# Fitting a minibinder to a greasy patch with a basic rim

This site on the reverse transcriptase zinc-binding domain-containing protein of carrot (Daucus carota subsp. sativus) posed a chemical problem: aromatic and aliphatic side chains lay beside a cluster of arginines and lysines. A 70-residue minibinder had to cover the nonpolar surface without leaving those charges stranded.

Target sequence: MPKCAFFFWLAIKNRLLTKDKMRLFEMQVDPRCVLCNGGLESSHHLFSNCPFFAALRAESPVQFNADWDLCRTGAFFIGNTSRIKKRIGGLFIAVAIYHTWKERNFRIHNVGKHNSPSRVLLRVKEMVRERLFSCNSFKRMAANHPGIIPLLY

Starting binder: SIALLFVMLDAAILMGYKGKQEPVFEIYEEEKDKEVSEEDKEYFRDMLEDDRDKLDPELVKKIEKLIKKN

A model of the two together, with the target as the first chain:
Amino acid sequence: MPKCAFFFWLAIKNRLLTKDKMRLFEMQVDPRCVLCNGGLESSHHLFSNCPFFAALRAESPVQFNADWDLCRTGAFFIGNTSRIKKRIGGLFIAVAIYHTWKERNFRIHNVGKHNSPSRVLLRVKEMVRERLFSCNSFKRMAANHPGIIPLLY
Amino acid sequence: SIALLFVMLDAAILMGYKGKQEPVFEIYEEEKDKEVSEEDKEYFRDMLEDDRDKLDPELVKKIEKLIKKN
């Protein structure tokens, strides 16, 4: 799956083809967010205000800036947090963005079929664990901080 | 800050290193002149320890420059 970094990059650059942009190109689309049905889809909605994404963000071990436009500048985190938690949090948000976009596309192409936020969260955490447990530097740091491994589950 | 580059590197390696790392190079060019703290250098040292063989050799050279930056 070579797509996570690519979609994260597109999100950072505000280049995902969201419905607000499709309407600027005069495409006839239902502008509603398919993830929540409560708002109009834009990158700001998807990654700031959308209840679907907010449910994923709430499970992060670090508190993220809720304003996606600030996150796009690199200002991801609120408060004072440790380096190892920042490493986990940065990876978590990149993977969460990827899976949010993937679920949005899935629902558009499979009307009436939904993966719940809880199901998507499991996939996000699995990918985060897969990456971090492949890193000897992370495993060494986690061995010295007993509260770190539980944050991944 | 240089946090965008860290996250891009982690995400790129996670997804399997096949094909272009071009988005990572683009973020590097945007971030390279920013201040690099000692905490930032530790992130890059960890990345090279774990993943040198998964990174484009030119990207490794650029990361090494960031670590040596005064």

All structures and binding changes here were computed, with each outcome reflecting how a predictive model rated the variant's interface.

The binder's first helix initially lay against the target's Phe8, Trp9, Phe76 and Arg131. Its second helix covered Trp9, and its third presented acids to Arg83, Lys86, Arg131 and Arg140. Each candidate was made from the running best, and only improvements were carried forward.

## 1. S1K/I13E/D50E

The affinity of S1K/I13E/D50E was estimated to be far below that of the starting design. No reliable pose emerged. Binder Ser1 had been peripheral, but Ile13 had packed on the target's Arg131, and binder Asp50 had hydrogen-bonded to the backbone of the target's Asn136 and Ser137. A longer acid may have overshot that site.

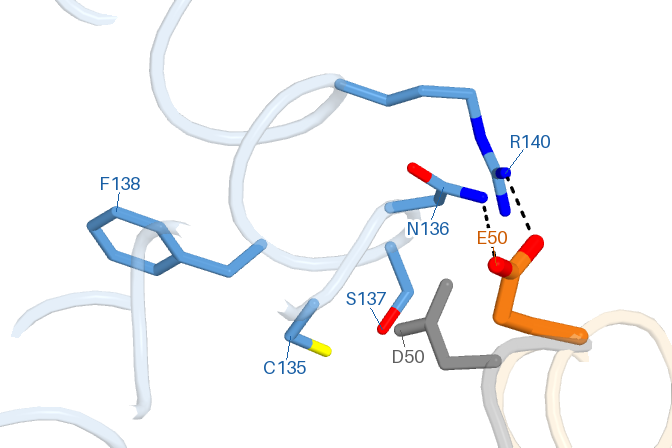
D50E near the target's Asn136 and Ser137, with the old side chain gray, the new one orange and target residues blue. These views use one predicted model apiece and draw its polar contacts as dashes; the discussion ignores those that don't recur across predictions.

## 2. M8W/D10Q

The M8W/D10Q variant was predicted to bind less tightly than the running best. Binder Met8 had rested on the target's Phe8 and Trp9, while binder Asp10 had paired with the target's Arg87 and Arg131. The new placement was uncertain, but added bulk and lost charge were both plausible costs.

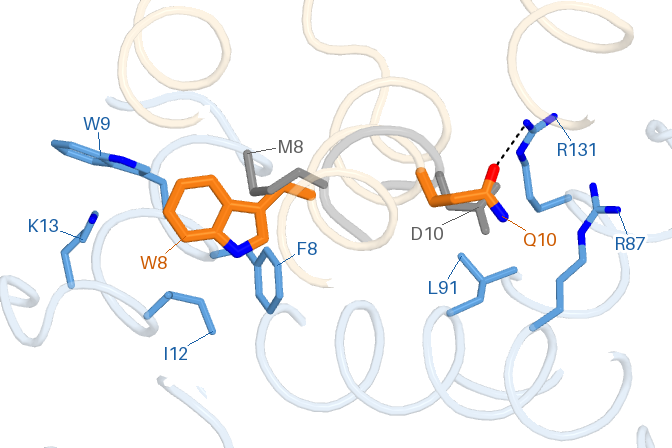
M8W/D10Q with the target's Phe8, Trp9, Arg87 and Arg131.

## 3. S1A/L4K

S1A/L4K made little difference to modelled binding. Binder Ala1 had no lasting contact. Binder Lys4 kept leucine's packing on the target's Ile12 and Phe76, added Thr73 and Gly74, and hydrogen-bonded to the Arg72 backbone. Lysine's hydrocarbon stem apparently stood in for leucine, but the starting design was retained.

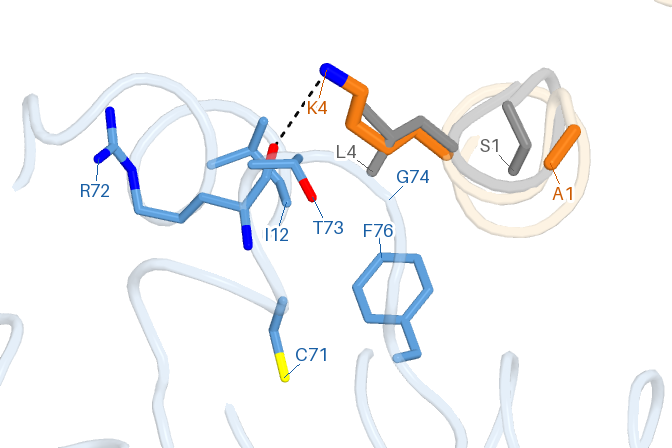
S1A/L4K with the target's Ile12, Arg72 and Phe76.

## 4. I13N/I27L/K54L

Predicted affinity following I13N/I27L/K54L turned out much lower, and the complex could not be placed reliably. Removing binder Lys54 from beside the target's Arg131 might have eased repulsion. Any such benefit may have been outweighed by altering binder Ile13 and Ile27, which had packed on the target's Arg131 and Trp9, respectively.

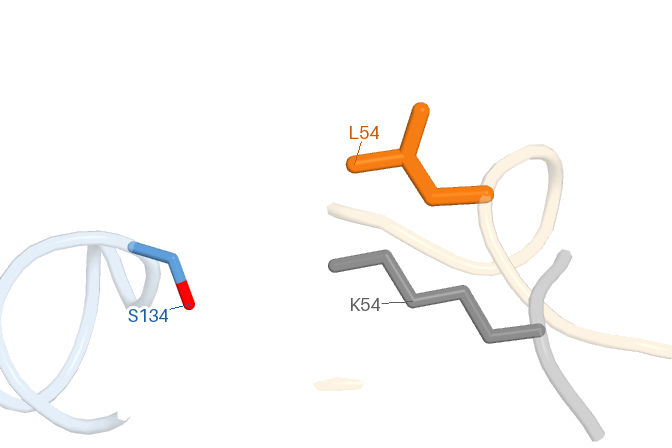
K54L near the target's Ser134, overlaid on the earlier design's pose.

## 5. I2S/V7F/D10N

The modelled interaction of I2S/V7F/D10N lost strength against the running best. Binder position 2 stayed out of contact. Binder Phe7 kept valine's contacts with the target's Phe8 and Gly90 and also reached Phe76, Phe77 and Ile93. Binder Asn10, however, lost both of aspartate's salt bridges, which the extra packing may not have repaid.

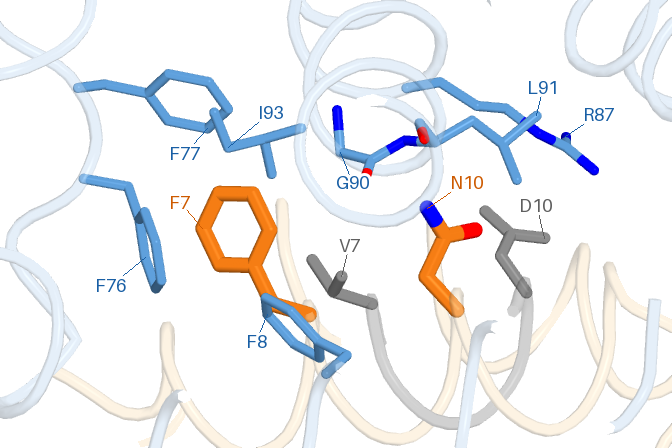
V7F/D10N with the target's Phe8, Phe76, Phe77 and Arg87.

## 6. V7F/A12T/E26M

The estimated affinity of V7F/A12T/E26M was lower than that of the running best. The pose shifted: binder Phe7 traded the target's Phe8 and Gly90 for Phe76 and Phe77, and binder Asp10 lost its salt bridge to the target's Arg131. Binder Thr12 made no stable contact, while Met26 still lay on the target's Trp9. Both Phe7 candidates had now fallen short, suggesting that the ring was too bulky here.

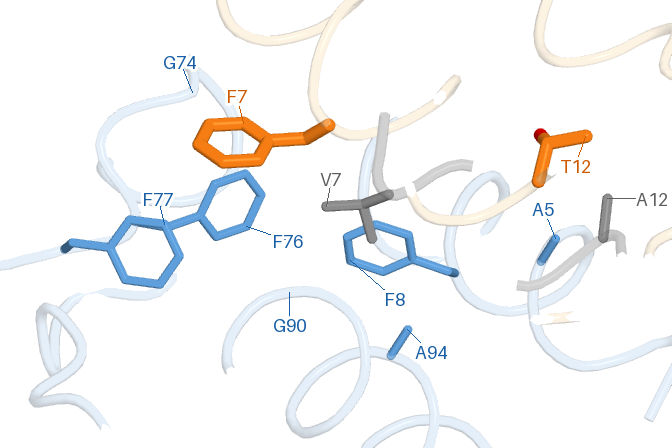
V7F/A12T with the target's Ala5, Phe8, Phe76 and Phe77.

## 7. M15K/E42K

M15K/E42K was expected to bind far less tightly, and its pose was unresolved. Binder Met15 had covered the target's Pro2, Lys3 and Cys4, and binder Glu42 had lain against the target's Arg83. Both lysines could have brought positive charge too near basic target residues.

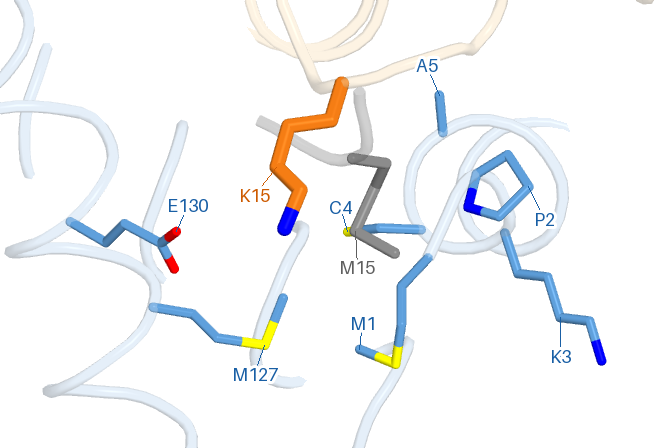
M15K near the target's Pro2, Lys3 and Cys4, overlaid on the earlier design's pose.

## 8. Y17E/K20G

Y17E/K20G improved predicted binding and became the running best. Neither binder loop position touched the target consistently, before or after. Elsewhere, the backbone of binder Glu42 gained a hydrogen bond to the target's Arg83, and binder Asp10 lost its packing on the target's Leu91. The contacts did not explain the gain, though a more negative binder or a more accommodating loop could have helped.

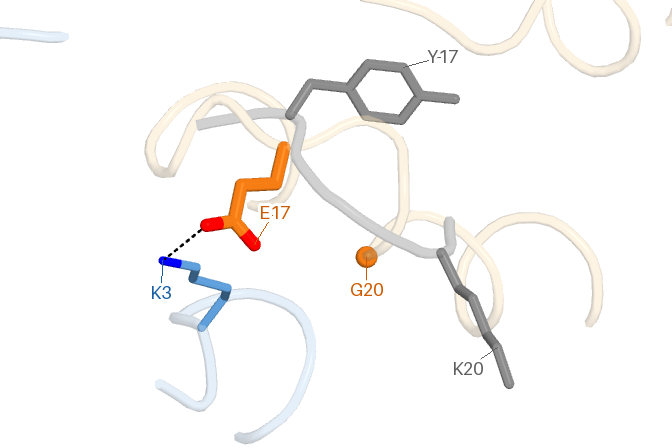
Y17E/K20G near the target's Lys3.

## 9. L4Y/M8L/K54G

Computed affinity following L4Y/M8L/K54G dropped sharply, with no dependable pose. Binder Leu4 and Met8 had together covered the target's Phe8, Trp9, Ile12 and Phe76. A ring and a branched chain may have fitted that patch poorly, and glycine at binder position 54 could have destabilized the helix.

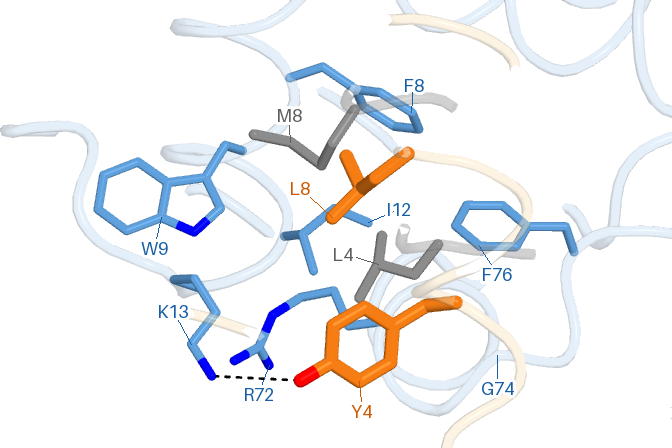
L4Y/M8L with the target's Phe8, Trp9, Ile12 and Phe76.

## 10. I13R/M15T/D50E

The predicted interaction of I13R/M15T/D50E was much weaker than that of the running best, and its geometry was uncertain. Binder Met15 had by now only grazed the target's Met127. The likelier costs were binder Arg13, replacing an isoleucine against the target's Arg131, and another lengthening of the hydrogen-bonding binder Asp50.

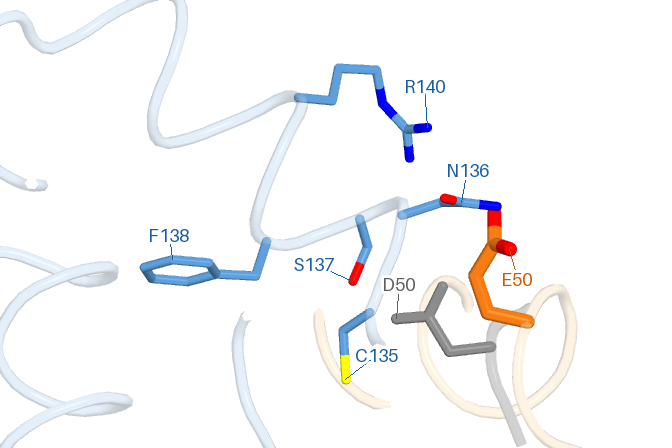
D50E near the target's Asn136 and Ser137, overlaid on the earlier design's pose.

## 11. M8V/L14E

The affinity of M8V/L14E was estimated to be far lower. The shorter binder Val8 still touched the target's Phe8 but no longer reached Trp9. Binder Glu14 kept leucine's contacts with the target's Met127 and Arg131, but put an acid close to Glu130. Lost packing and repulsion probably both contributed.

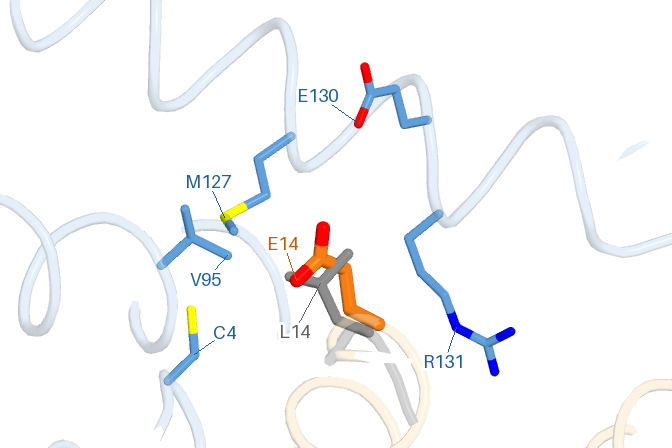
L14E with the target's Met127, Glu130 and Arg131.

## 12. A11T/I13K/M47H

The A11T/I13K/M47H variant was predicted to bind less tightly. Binder Thr11 added the target's Cys4 to alanine's contact with Ala5, and binder His47 remained marginal, like methionine. Binder Lys13 still packed on the target's Arg131, while binder Leu4 lost the target's Phe8. Every replacement for Ile13 so far, whether acidic, neutral or basic, had been polar and accompanied a loss, hinting that nonpolar packing mattered there.

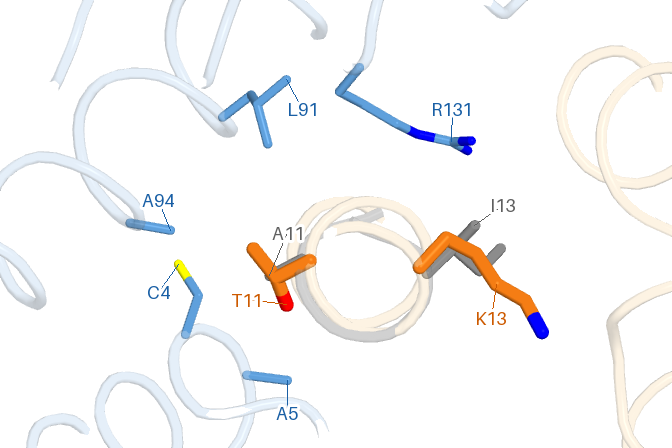
A11T/I13K with the target's Cys4, Ala5 and Arg131.

## 13. M15I/I27V/E42Y

M15I/I27V/E42Y made modelled binding much worse and left no trustworthy pose. Binder Met15 had made little contact, but Ile27 had packed on the target's Trp9, and the backbone of binder Glu42 had bonded to the target's Arg83. Trimming the isoleucine or removing an acid near that arginine could each have hurt.

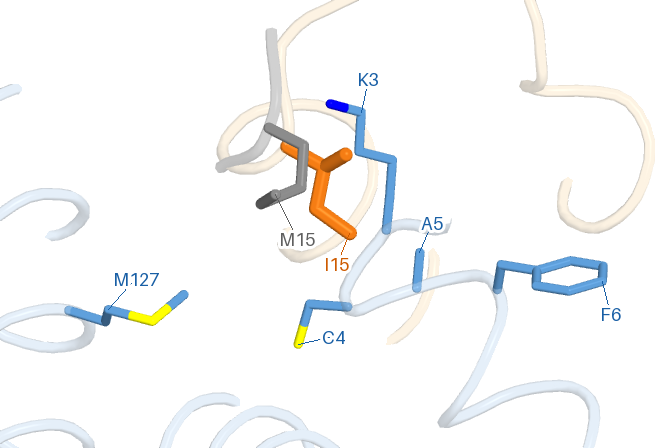
M15I near the target's Cys4 and Met127, overlaid on the earlier design's pose.

## 14. A3F/V7I/D10E

Predicted affinity following A3F/V7I/D10E turned out higher, and this candidate became the running best. Where alanine had made no regular contact, binder Phe3 packed on the target's Phe77, Lys86 and Gly90. Binder Ile7 kept the target's Phe8 and Gly90 and added Phe76. Binder Glu10 paired only with the target's Arg131, while binder Asp46 picked up Arg87 of the target. Wider nonpolar coverage with both arginines still paired was a plausible explanation, though no mutation was tested alone.

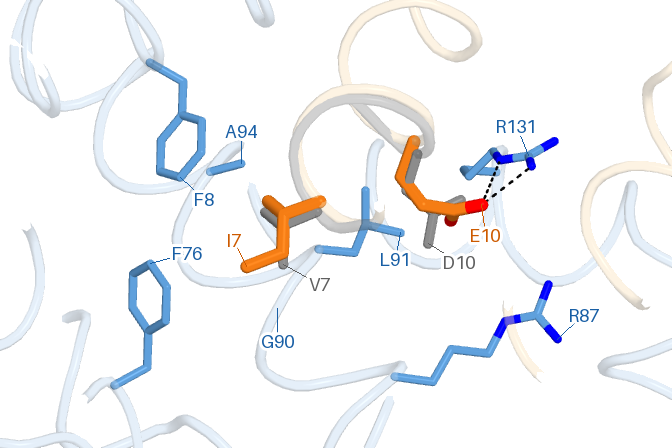
V7I/D10E with the target's Phe8, Phe76, Arg87 and Arg131.

## 15. E30R/Y43F/D46P

The modelled interaction of E30R/Y43F/D46P lost a great deal of strength. Binder Arg30 exchanged a salt bridge with the target's Lys13 for a hydrogen bond to its Arg72 backbone. Binder Phe43 lacked tyrosine's hydrogen bond to the target's Arg83 backbone. Binder Pro46 gave up salt bridges to the target's Arg83 and Arg87 and may have distorted the helix, since binder Asp50 also lost polar contacts.

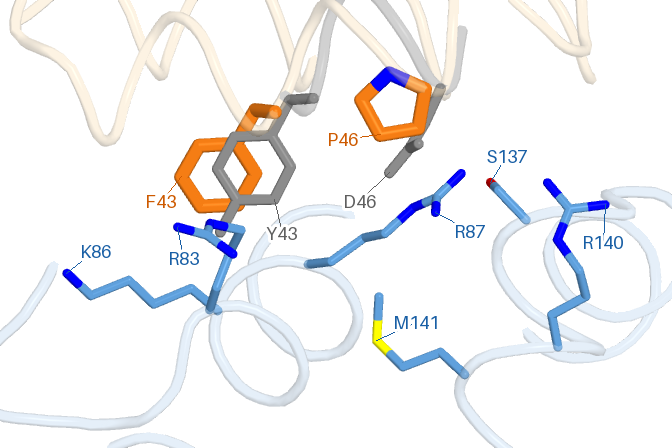
Y43F/D46P with the target's Arg83, Lys86, Arg87 and Ser137.

## 16. F3Y/D46R

The estimated affinity of F3Y/D46R was far below that of the running best, and no convincing pose was found. Binder Tyr3 added a hydroxyl to a ring that had packed on the target's Phe77. Binder Arg46 reversed the charge that had paired with the target's Arg83 and Arg87, probably the greater disturbance.

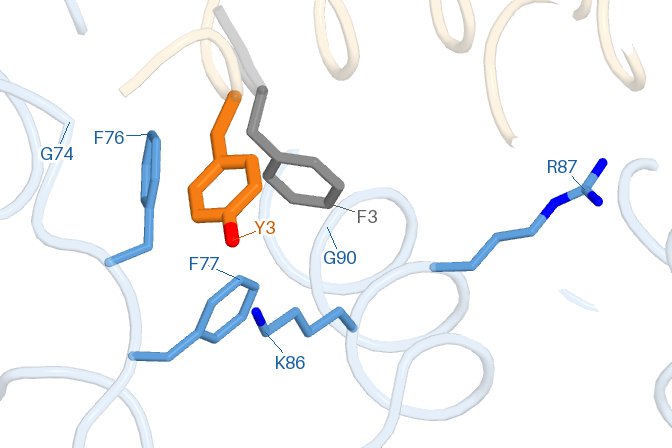
F3Y near the target's Phe77, Lys86 and Gly90, overlaid on the earlier design's pose.

## 17. F3Y/G20P

F3Y/G20P was expected to bind less tightly than the running best. Binder Tyr3 kept phenylalanine's contacts and added a hydrogen bond to the target's Lys86 backbone, while binder Pro20 merely brushed the target's Lys3. The contacts left the loss unexplained, although desolvating the hydroxyl or stiffening the loop might have been costly. The milder decline here pointed to D46R as a liability in the previous candidate.

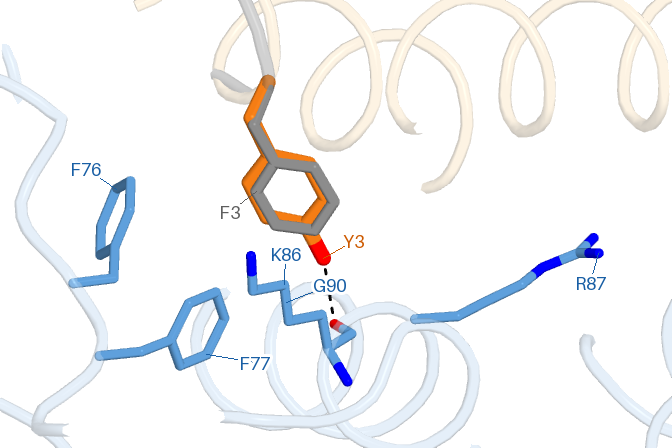
F3Y with the target's Phe77, Lys86 and Gly90.

## 18. Y43N/M47I

Y43N/M47I improved predicted binding and became the running best. Binder Asn43 packed on and hydrogen-bonded to the target's Arg83, whereas tyrosine had bonded to its backbone and also covered Arg87. Binder Ile47, like methionine, scarcely reached the target's Arg131. Binder Glu10 gained packing and a salt bridge with the target's Arg87, as binder Asp46 and Asp50 lost their bridges to it. The smaller residue at 43 may have let that arginine turn toward the first helix.

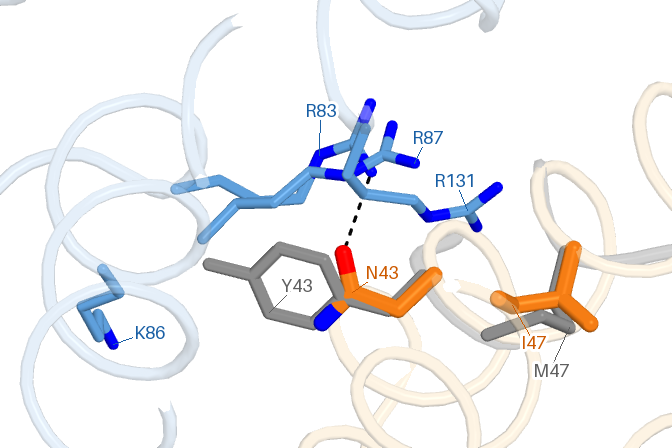
Y43N/M47I with the target's Arg83, Arg87 and Arg131.

## The overall best design

Candidate 18 was the best overall, carrying A3F/V7I/D10E/Y17E/K20G/Y43N/M47I. Its interface was modelled with confidence, and its predicted binding was far better than at the start.

Final binder: SIFLLFIMLEAAILMGEKGGQEPVFEIYEEEKDKEVSEEDKENFRDILEDDRDKLDPELVKKIEKLIKKN

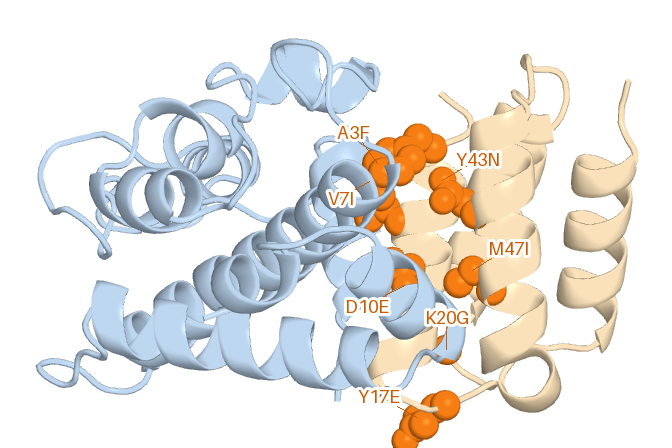
The final complex, with the target pale blue, the binder pale orange and side chains that differ from the start as orange spheres.

## What the predictions favored

Because mutations came in groups, these preferences were inferred. The predictions favored a largely nonpolar first helix in the binder: phenylalanine at 3 against the target's Phe77, a medium aliphatic chain at 7 against Phe8 and Phe76, methionine at 8 reaching Trp9, and hydrophobic residues at 13 and 14 against Arg131. Binder position 4 appeared to tolerate leucine or lysine, and binder Ile27 helped cover the target's Trp9.

For the basic rim, they favored an acid at binder position 10 between the target's Arg87 and Arg131, and a small polar residue at 43 with aspartate at 46 beside Arg83. Binder Asp50 held the target's Asn136 and Ser137, while binder Glu30, Glu39, Glu42, Glu49 and Asp51 supplied further salt bridges.

Predicted binding fell in candidates that neutralized binder position 10, lengthened Asp50, replaced Met8 or Met15, or placed a ring at 7, a polar residue at 13, an acid at 14, proline at 46 or positive charge at 42 or 46.